# Fitting a nanobody to a DUF7683 domain

How does a binder grip a surface where acidic side chains lie among aromatic and aliphatic ones? Charges need partners or water, while greasy groups favor burial. The DUF7683 domain-containing protein of Pleionea mediterranea poses this problem across several strands and their neighboring loops. Every structure here, and every conclusion about binding, comes from computation rather than measurement.

Target sequence: MIDMEFKVRRYISEFSEETDELIAEYDLGSFELKEFQIEFGEPNSESPMFDCYPIKECNVEFLAKYLEKEPEWDFVHKAYFLEAHAI

Starting nanobody: QVQLQESGGGLVQAGGSLRLSCAVSGSGLTIIYMDWYRQAPGKQRELVASLTGLGRIYYADSVKGRFTITRDNAKNTVYLQMNSLKPEDTAVYYCHAKVRLRRELSTIEDYWGQGTQVTVSS

Predicted structure:
Amino acid sequence: MIDMEFKVRRYISEFSEETDELIAEYDLGSFELKEFQIEFGEPNSESPMFDCYPIKECNVEFLAKYLEKEPEWDFVHKAYFLEAHAI
Amino acid sequence: QVQLQESGGGLVQAGGSLRLSCAVSGSGLTIIYMDWYRQAPGKQRELVASLTGLGRIYYADSVKGRFTITRDNAKNTVYLQMNSLKPEDTAVYYCHAKVRLRRELSTIEDYWGQGTQVTVSS
């Protein structure tokens, strides 16, 4: 199952843990719904994953396969979330 | 507790203008993006405009050049300036916000307003 990128923007949001401000967004270059459901523990196989999913350090190697530009990961000072925006 | 309050709807003649406002209230929040949607009777809700926290703007093709979305960060308020209104723009307009909440646990939530009616007469 392949998501239609034209209607749904999938990206990683990056926040400062010090200021709570949104710092950056990193668009996914590709998306594989079933692989992401497994990686992020989505129990509903019919979910299109339009909710927000926290990213943990253990997710980094998986996400690297789908990102054109990878964040400079800093789980001490930053928070990261997998996001979807219907546009 | 987060609440969205729309205002500025009403009745206007074709060719006229309206400005919608959506104020986001609550503490400990950061707005990730805000959208305007609309729903005409018997139709599905459709995206009209989006504004992200980093300044990306998206418009539906049907409103490009006529509608402008802006935000006042100090007031946590988004506006939709609607110019050159057409009868086809008649709908209930809904504000939507995606926000990060920093309470005990950090969560990301979706909030919707109750809607404001826009009616464009010919």
């Amino acid at each position: 199952m392949i998501d239609m990128e034209f209607k749904v923007r999938r990206y990683i949001s990056e926040f400062s843990e010090e200021t709570d401000e949104l710092i950056a967004e990193y668009d996914l270059g590709s998306f594989e719904l079933k692989e992401f459901q497994i990686e992020f523990g989505e129990p509903n196989s019919e979910s299109p994953m339009f909710d927000c999913y926290p990213i943990k350090e253990c997710n980094v190697e998986f996400l690297a396969k789908y990102l054109e530009k990878e964040p400079e990961w800093d789980f001490v000072h930053k928070a990261y979330f997998l996001e979807a925006h219907a546009i | 507790q987060v609440q969205l309050q729309e205002s500025g709807g009403g009745l206007v003649q074709a060719g006229g203008s309206l400005r919608l406002s959506c104020a986001v209230s609550g503490s400990g929040l950061t707005i990730i993006y805000m959208d305007w949607y609309r729903q005409a009777p018997g139709k599905q809700r459709e995206l009209v405009a989006s504004l992200t926290g980093l300044g990306r703007i998206y418009y539906a093709d049907s409103v490009k050049g006529r509608f402008t979305i802006t935000r006042d960060n100090a007031k946590n308020t988004v506006y939709l300036q609607m110019n050159s209104l057409k009868p086809e723009d008649t709908a209930v307009y809904y504000c939507h916000a995606k926000v990060r909440l920093r309470r005990e646990l950090s969560t990301i939530e979706d909030y919707w307003g109750q809607g404001t009616q826009v009616t464009v007469s010919s």

Numbering runs sequentially along each chain, without an antibody scheme. Substituted residues belong to the binder, and the partners they touch belong to the target. Each design is built from and compared with the working design, the best so far.

## G53D+Y58F

In CDR2, Gly53 grazes target Leu22 and Tyr58 rests against target Ile87. What happens when one gains a carboxylate and the other loses its hydroxyl?

Computed binding goes down, and no reliable pose emerges. Aspartate may crowd a spot suited to glycine, but either substitution could be responsible.

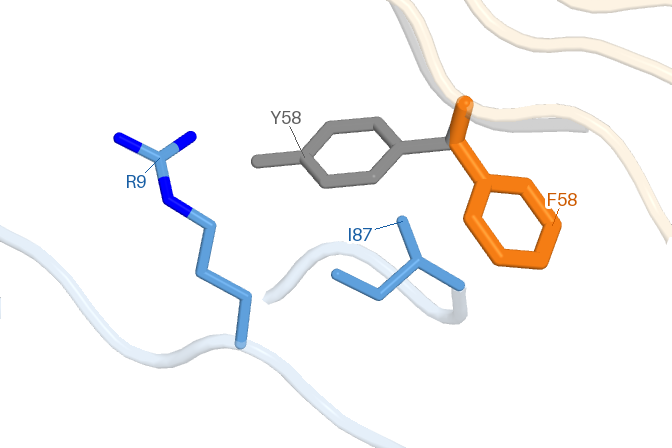
Y58F overlaid on the earlier pose near target Arg9 and Ile87, with the old side chain gray, the new one orange and target residues blue. In every panel, a dashed line is a polar contact in that particular model; the text counts only contacts that most of the models share.

## S50T

Ser50 of CDR2 hydrogen-bonds to target His85. How does threonine, a methyl group larger, compare?

It is predicted to be deleterious, leaving the pose uncertain. The hydroxyl is still available, so branching may crowd or misdirect it.

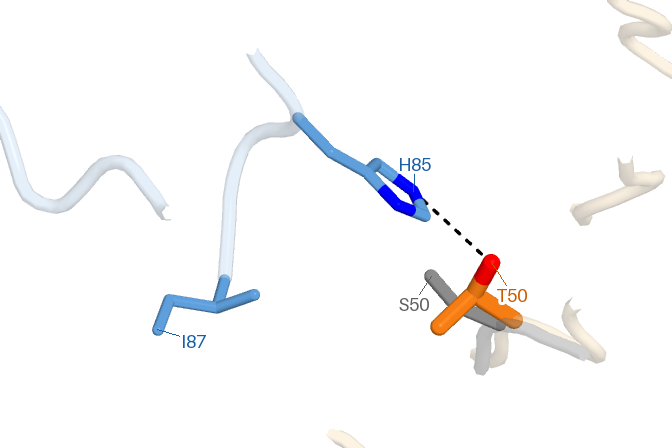
S50T beside target His85 and Ile87.

## D35L

Target His85 also hydrogen-bonds to Asp35 of CDR1. What does leucine, similar in shape but nonpolar, do here?

Computed binding falls, with no dependable pose. Leucine cannot hydrogen-bond through its side chain, which probably deprives the histidine of a partner.

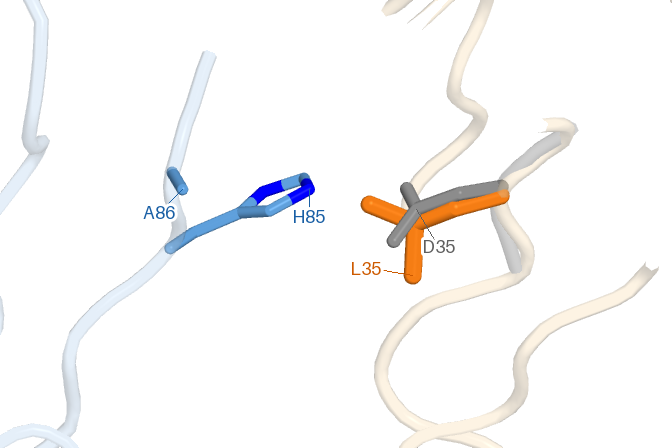
D35L overlaid on the earlier pose near target His85 and Ala86.

## Y33Q+L54F

Tyr33 of CDR1 bonds to the backbone of target Ala84 and lies against His85, while Leu54 of CDR2 covers target Leu22 through Glu25. What follows from removing one ring and adding another?

The pair is predicted to be deleterious, and the nanobody cannot be placed reliably. Lost packing at 33 or excess bulk at 54 could explain it.

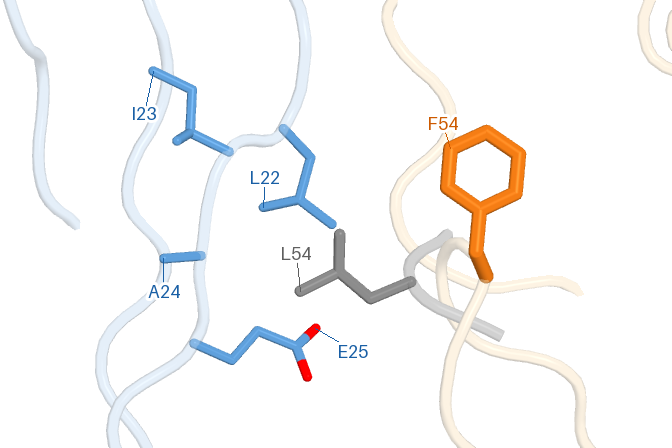
L54F overlaid on the earlier pose near target Leu22, Ile23, Ala24 and Glu25.

## S50T+R102L

Ser50 bonds to target His85, and Arg102 of CDR3 forms salt bridges with target Glu17 and Asp20. How does threonine fare alongside leucine at 102?

Computed binding goes down, without a trustworthy pose. Leucine cannot pair with acids, but S50T is already unfavorable alone, so the effect of R102L is unclear.

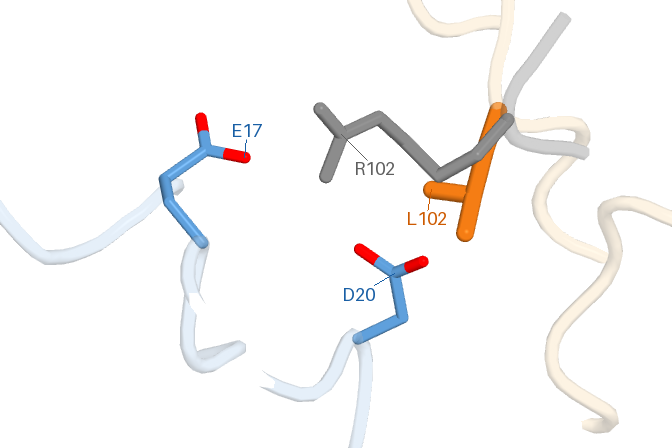
R102L overlaid on the earlier pose near target Glu17 and Asp20.

## K98R+R102K

In CDR3, Lys98 only brushes target Phe50, Glu83 and Ala84, while Arg102 pairs with Glu17 and Asp20. Does it matter which base sits where?

Computed binding goes up sharply, and this becomes the working design. Arg98 hydrogen-bonds to the backbones of Phe50 and Ala84 and forms a salt bridge with Glu83. Lys102 keeps both salt bridges and adds a bond to the Glu17 backbone. Arginine's several donors plausibly help at 98, though neither substitution is tested alone.

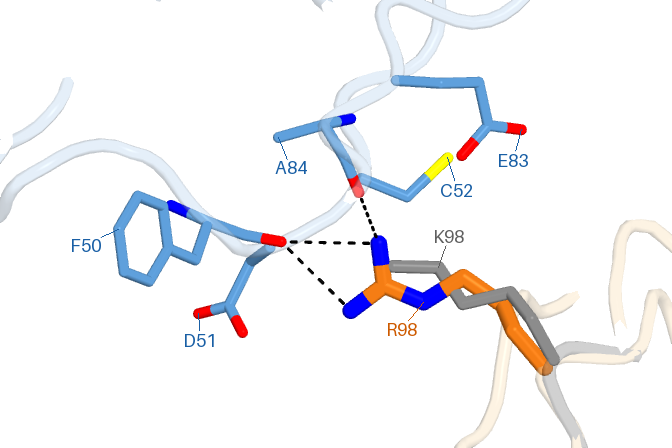
K98R among target Phe50, Asp51, Cys52, Glu83 and Ala84.

## R56Q

Arg56 of CDR2 pairs with target Asp27 but also lies against the like-charged target Arg9. How does uncharged glutamine change the balance?

The substitution is predicted to be deleterious. Gln56 hydrogen-bonds to Arg9 but gives up the salt bridge, which apparently outweighs any relief from repulsion.

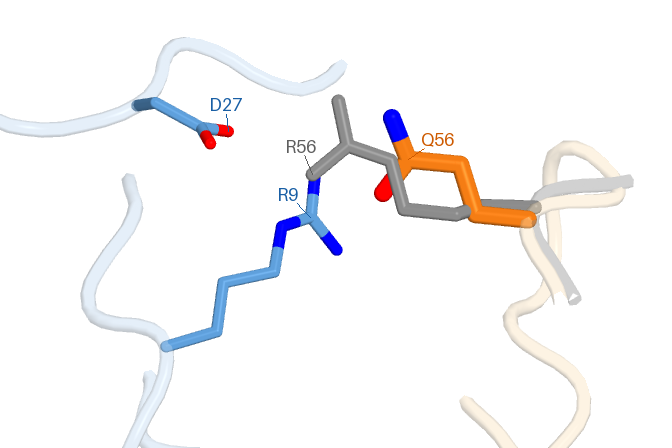
R56Q with target Arg9 and Asp27.

## Y33D

Tyr33 contacts target Ala84 and His85. What would a short, acidic side chain do in its place?

Computed binding drops steeply, and no convincing pose remains. Like glutamine, aspartate lacks the ring, and it probably cannot span the distance to the Ala84 backbone.

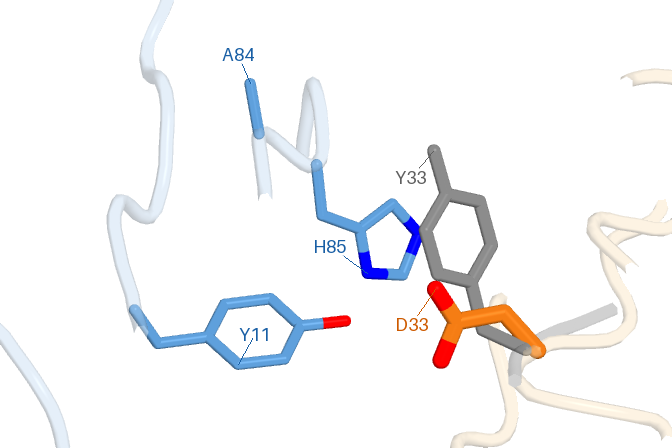
Y33D overlaid on the earlier pose near target Tyr11, Ala84 and His85.

## I32L+L101Y

Ile32 of CDR1 sits against target Phe15 and Glu83, whereas Leu101 of CDR3 has no lasting contact. What comes of an isomer at one and a ring at the other?

Together they are predicted to be beneficial, and both enter the working design. Leu32 touches Phe15, and Tyr101 makes no stable contact. Elsewhere, binder Arg100 trades Glu17 for Glu83, Lys102 gains a salt bridge with Glu21, and the Arg103 backbone bonds to Asp20, while CDR2 sheds some packing. CDR3 may be settling differently, but neither substitution can take sole credit.

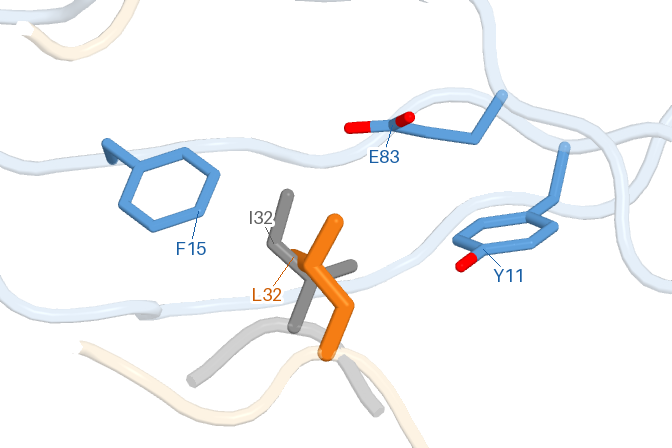
I32L near target Tyr11, Phe15 and Glu83.

## S50N+L105V

Ser50 bonds to target His85, and Leu105 of CDR3 nestles against target Phe15, Asp20 and Phe81. What if the first grows and the second shrinks?

Computed binding goes down a long way, with no credible pose. Asparagine may crowd position 50, as threonine might, or valine may fall short of the rings.

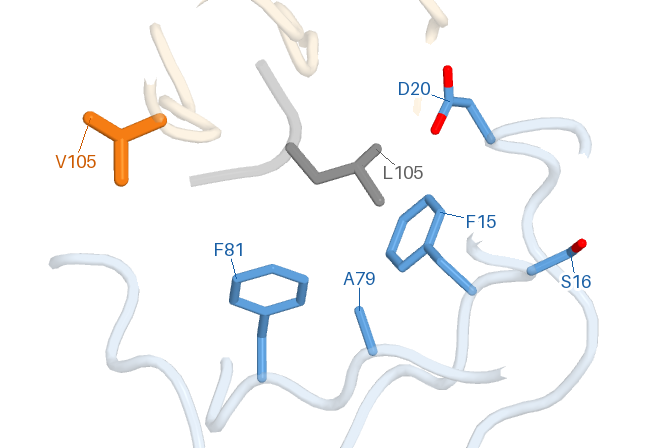
L105V overlaid on the earlier pose near target Phe15, Asp20 and Phe81.

## L105W

With two target phenylalanines against Leu105, how does tryptophan compare?

It is predicted to be strongly deleterious. Trp105 touches the same three residues, but the Lys102 bridge to target Glu21 and the Arg103 bond to Asp20 disappear, as does binder Thr30's packing on Phe15. Arg56 regains contact with Arg9. The bulky indole may displace neighboring parts of the binder.

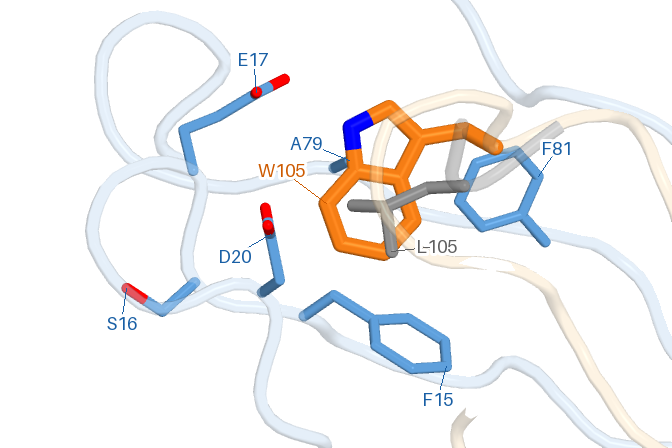
L105W near target Phe15, Asp20 and Phe81.

## L105R

Leu105 also touches the acidic target Asp20. What would arginine make of this setting?

Computed binding declines. Arg105 only skims Glu17, Asp20 and Phe81, and the same Lys102 and Arg103 interactions vanish. The spot seems to suit a hydrophobic side chain of leucine's size.

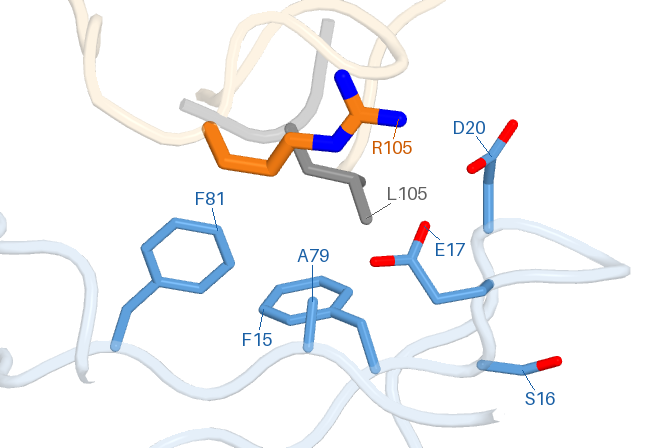
L105R near target Phe15, Glu17, Asp20 and Phe81.

## T30V

Thr30 of CDR1, initially bonded to the target Asp20 backbone, now leans on Phe15. What does exchanging its hydroxyl for a methyl do?

Computed binding goes up, and Val30 joins the working design. It still meets Phe15, while binder Leu32 shifts from Phe15 to Glu83 and Ile108 loses touch with target Asp51. A fully nonpolar side chain probably suits the aromatic ring better.

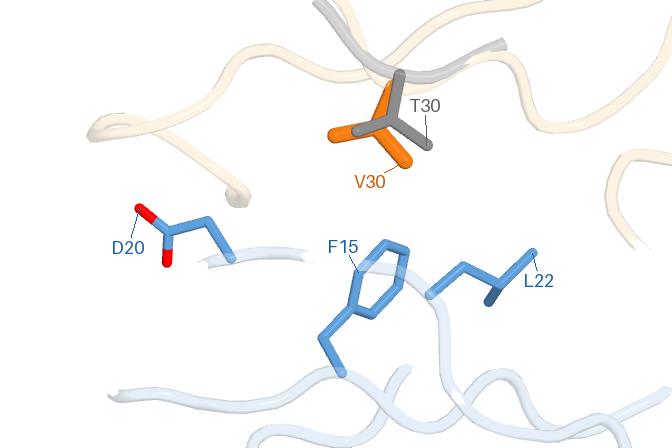
T30V near target Phe15, Asp20 and Leu22.

## R103G+T107I

In CDR3, Arg103 bonds to target Asp20 through its own backbone, and Thr107 has no persistent contact. How do glycine and isoleucine compare?

The pair is predicted to be neutral, so the working design stands. Gly103 keeps the bond, which needs no side chain, and Ile107 finds no regular partner.

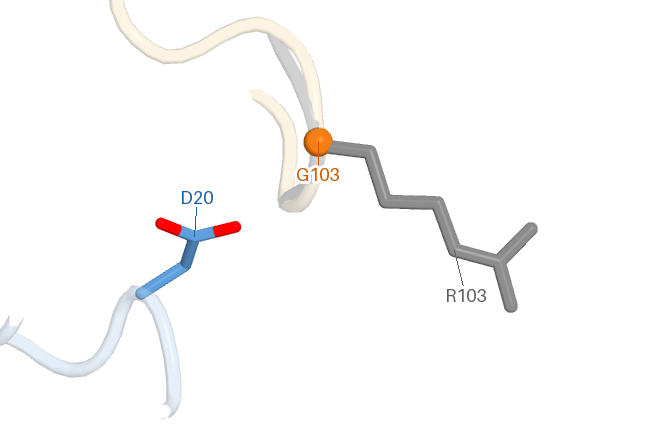
R103G, from the paired design, beside target Asp20.

## R103G

What happens if Arg103, with its backbone bond to target Asp20, becomes glycine on its own?

Computed binding is essentially unchanged, and the substitution is not kept. The bond persists, although binder Leu32 loses contact with Glu83. The arginine side chain appears to contribute little.

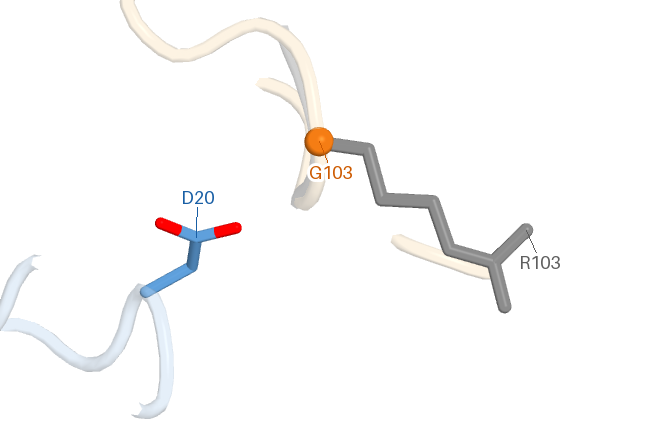
R103G alone beside target Asp20.

## Y33W+D35G

Tyr33 bonds to target Ala84 and lies against it and His85, which also bonds to Asp35. What results from a larger ring at 33 and glycine at 35?

The combination is predicted to be highly deleterious. Trp33 still touches His85, but both hydrogen bonds are gone. New packing by binder Tyr58 on His85 and Arg100 on Cys52 apparently cannot replace them.

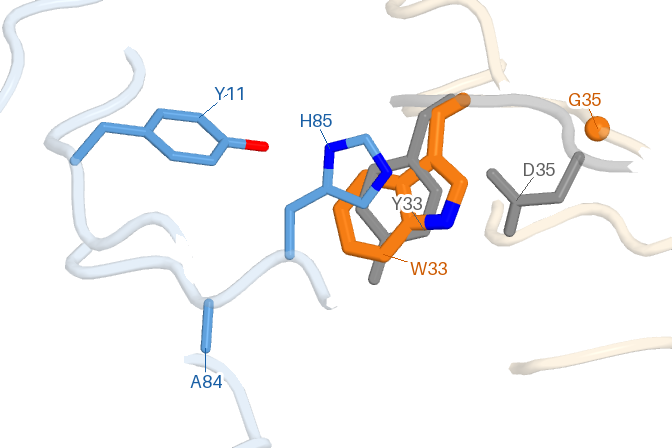
Y33W+D35G near target Tyr11, Ala84 and His85.

## Y33L+R98D

Tyr33 contacts target Ala84 and His85, while Arg98 now hydrogen-bonds only to the target Phe50 backbone. How do leucine and aspartate fare in these places?

Computed binding plunges, and the pose is unresolved. Leucine lacks the hydroxyl, and aspartate brings negative charge near target Glu83; either may be to blame.

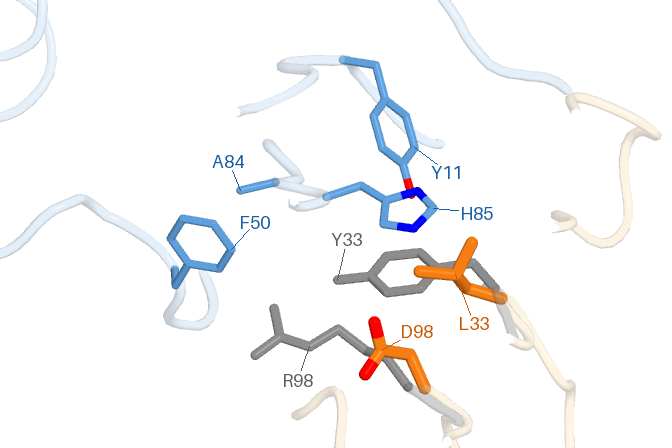
Y33L+R98D overlaid on the earlier pose near target Tyr11, Phe50, Ala84 and His85.

## Y58K

Tyr58 now hydrogen-bonds to target Arg9 and rests on both Arg9 and Ile87. What does lysine offer here?

Computed binding goes down heavily, with no secure pose. Losing the ring while placing a positive charge beside Arg9 is a likely cause.

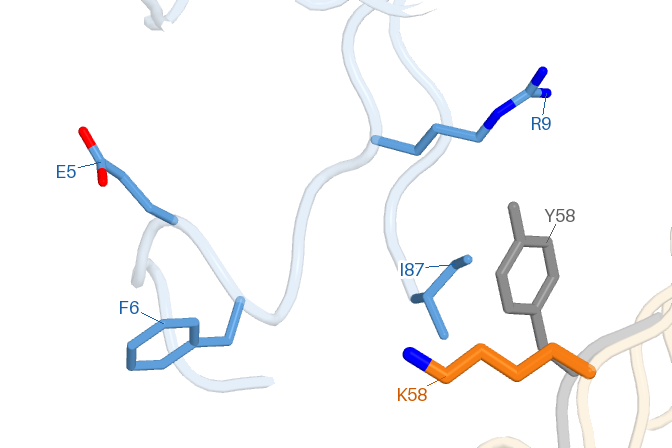
Y58K overlaid on the earlier pose near target Glu5, Phe6, Arg9 and Ile87.

## The resulting nanobody

The best design carries T30V+I32L+K98R+L101Y+R102K. Its computed binding is far above that of the start, though confidence in the modelled interface is only moderate.

Final sequence: QVQLQESGGGLVQAGGSLRLSCAVSGSGLVILYMDWYRQAPGKQRELVASLTGLGRIYYADSVKGRFTITRDNAKNTVYLQMNSLKPEDTAVYYCHARVRYKRELSTIEDYWGQGTQVTVSS

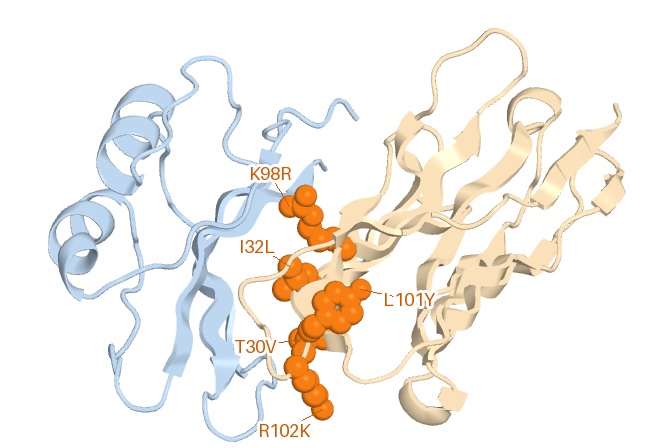
The final complex, with the target pale blue, the binder pale orange and substituted side chains as orange spheres.

## What this target wants

Around target Ala84 and His85, the predictions favor binder Tyr33 and Asp35 as hydrogen-bonding partners, with a small serine at 50. The patch around target Phe15 and Phe81 suits moderate hydrophobic side chains, Val30 and Leu105, with Leu32 nearby. Binder Leu47, Leu54 and Ile108 add packing on Ile87, Leu22 and Cys52, respectively.

The predictions also favor well-placed bases: binder Arg56 by target Asp27, Arg98 at the Phe50 backbone, Arg100 by Glu83 and Lys102 by Asp20. Tyrosine suits position 58, against target Arg9 and Ile87, while position 103 appears to need only its backbone.

They argue against removing the hydrogen-bonding groups at 33 and 35, enlarging position 50, neutralizing position 56, putting lysine at 58, and adding bulk or charge at 105.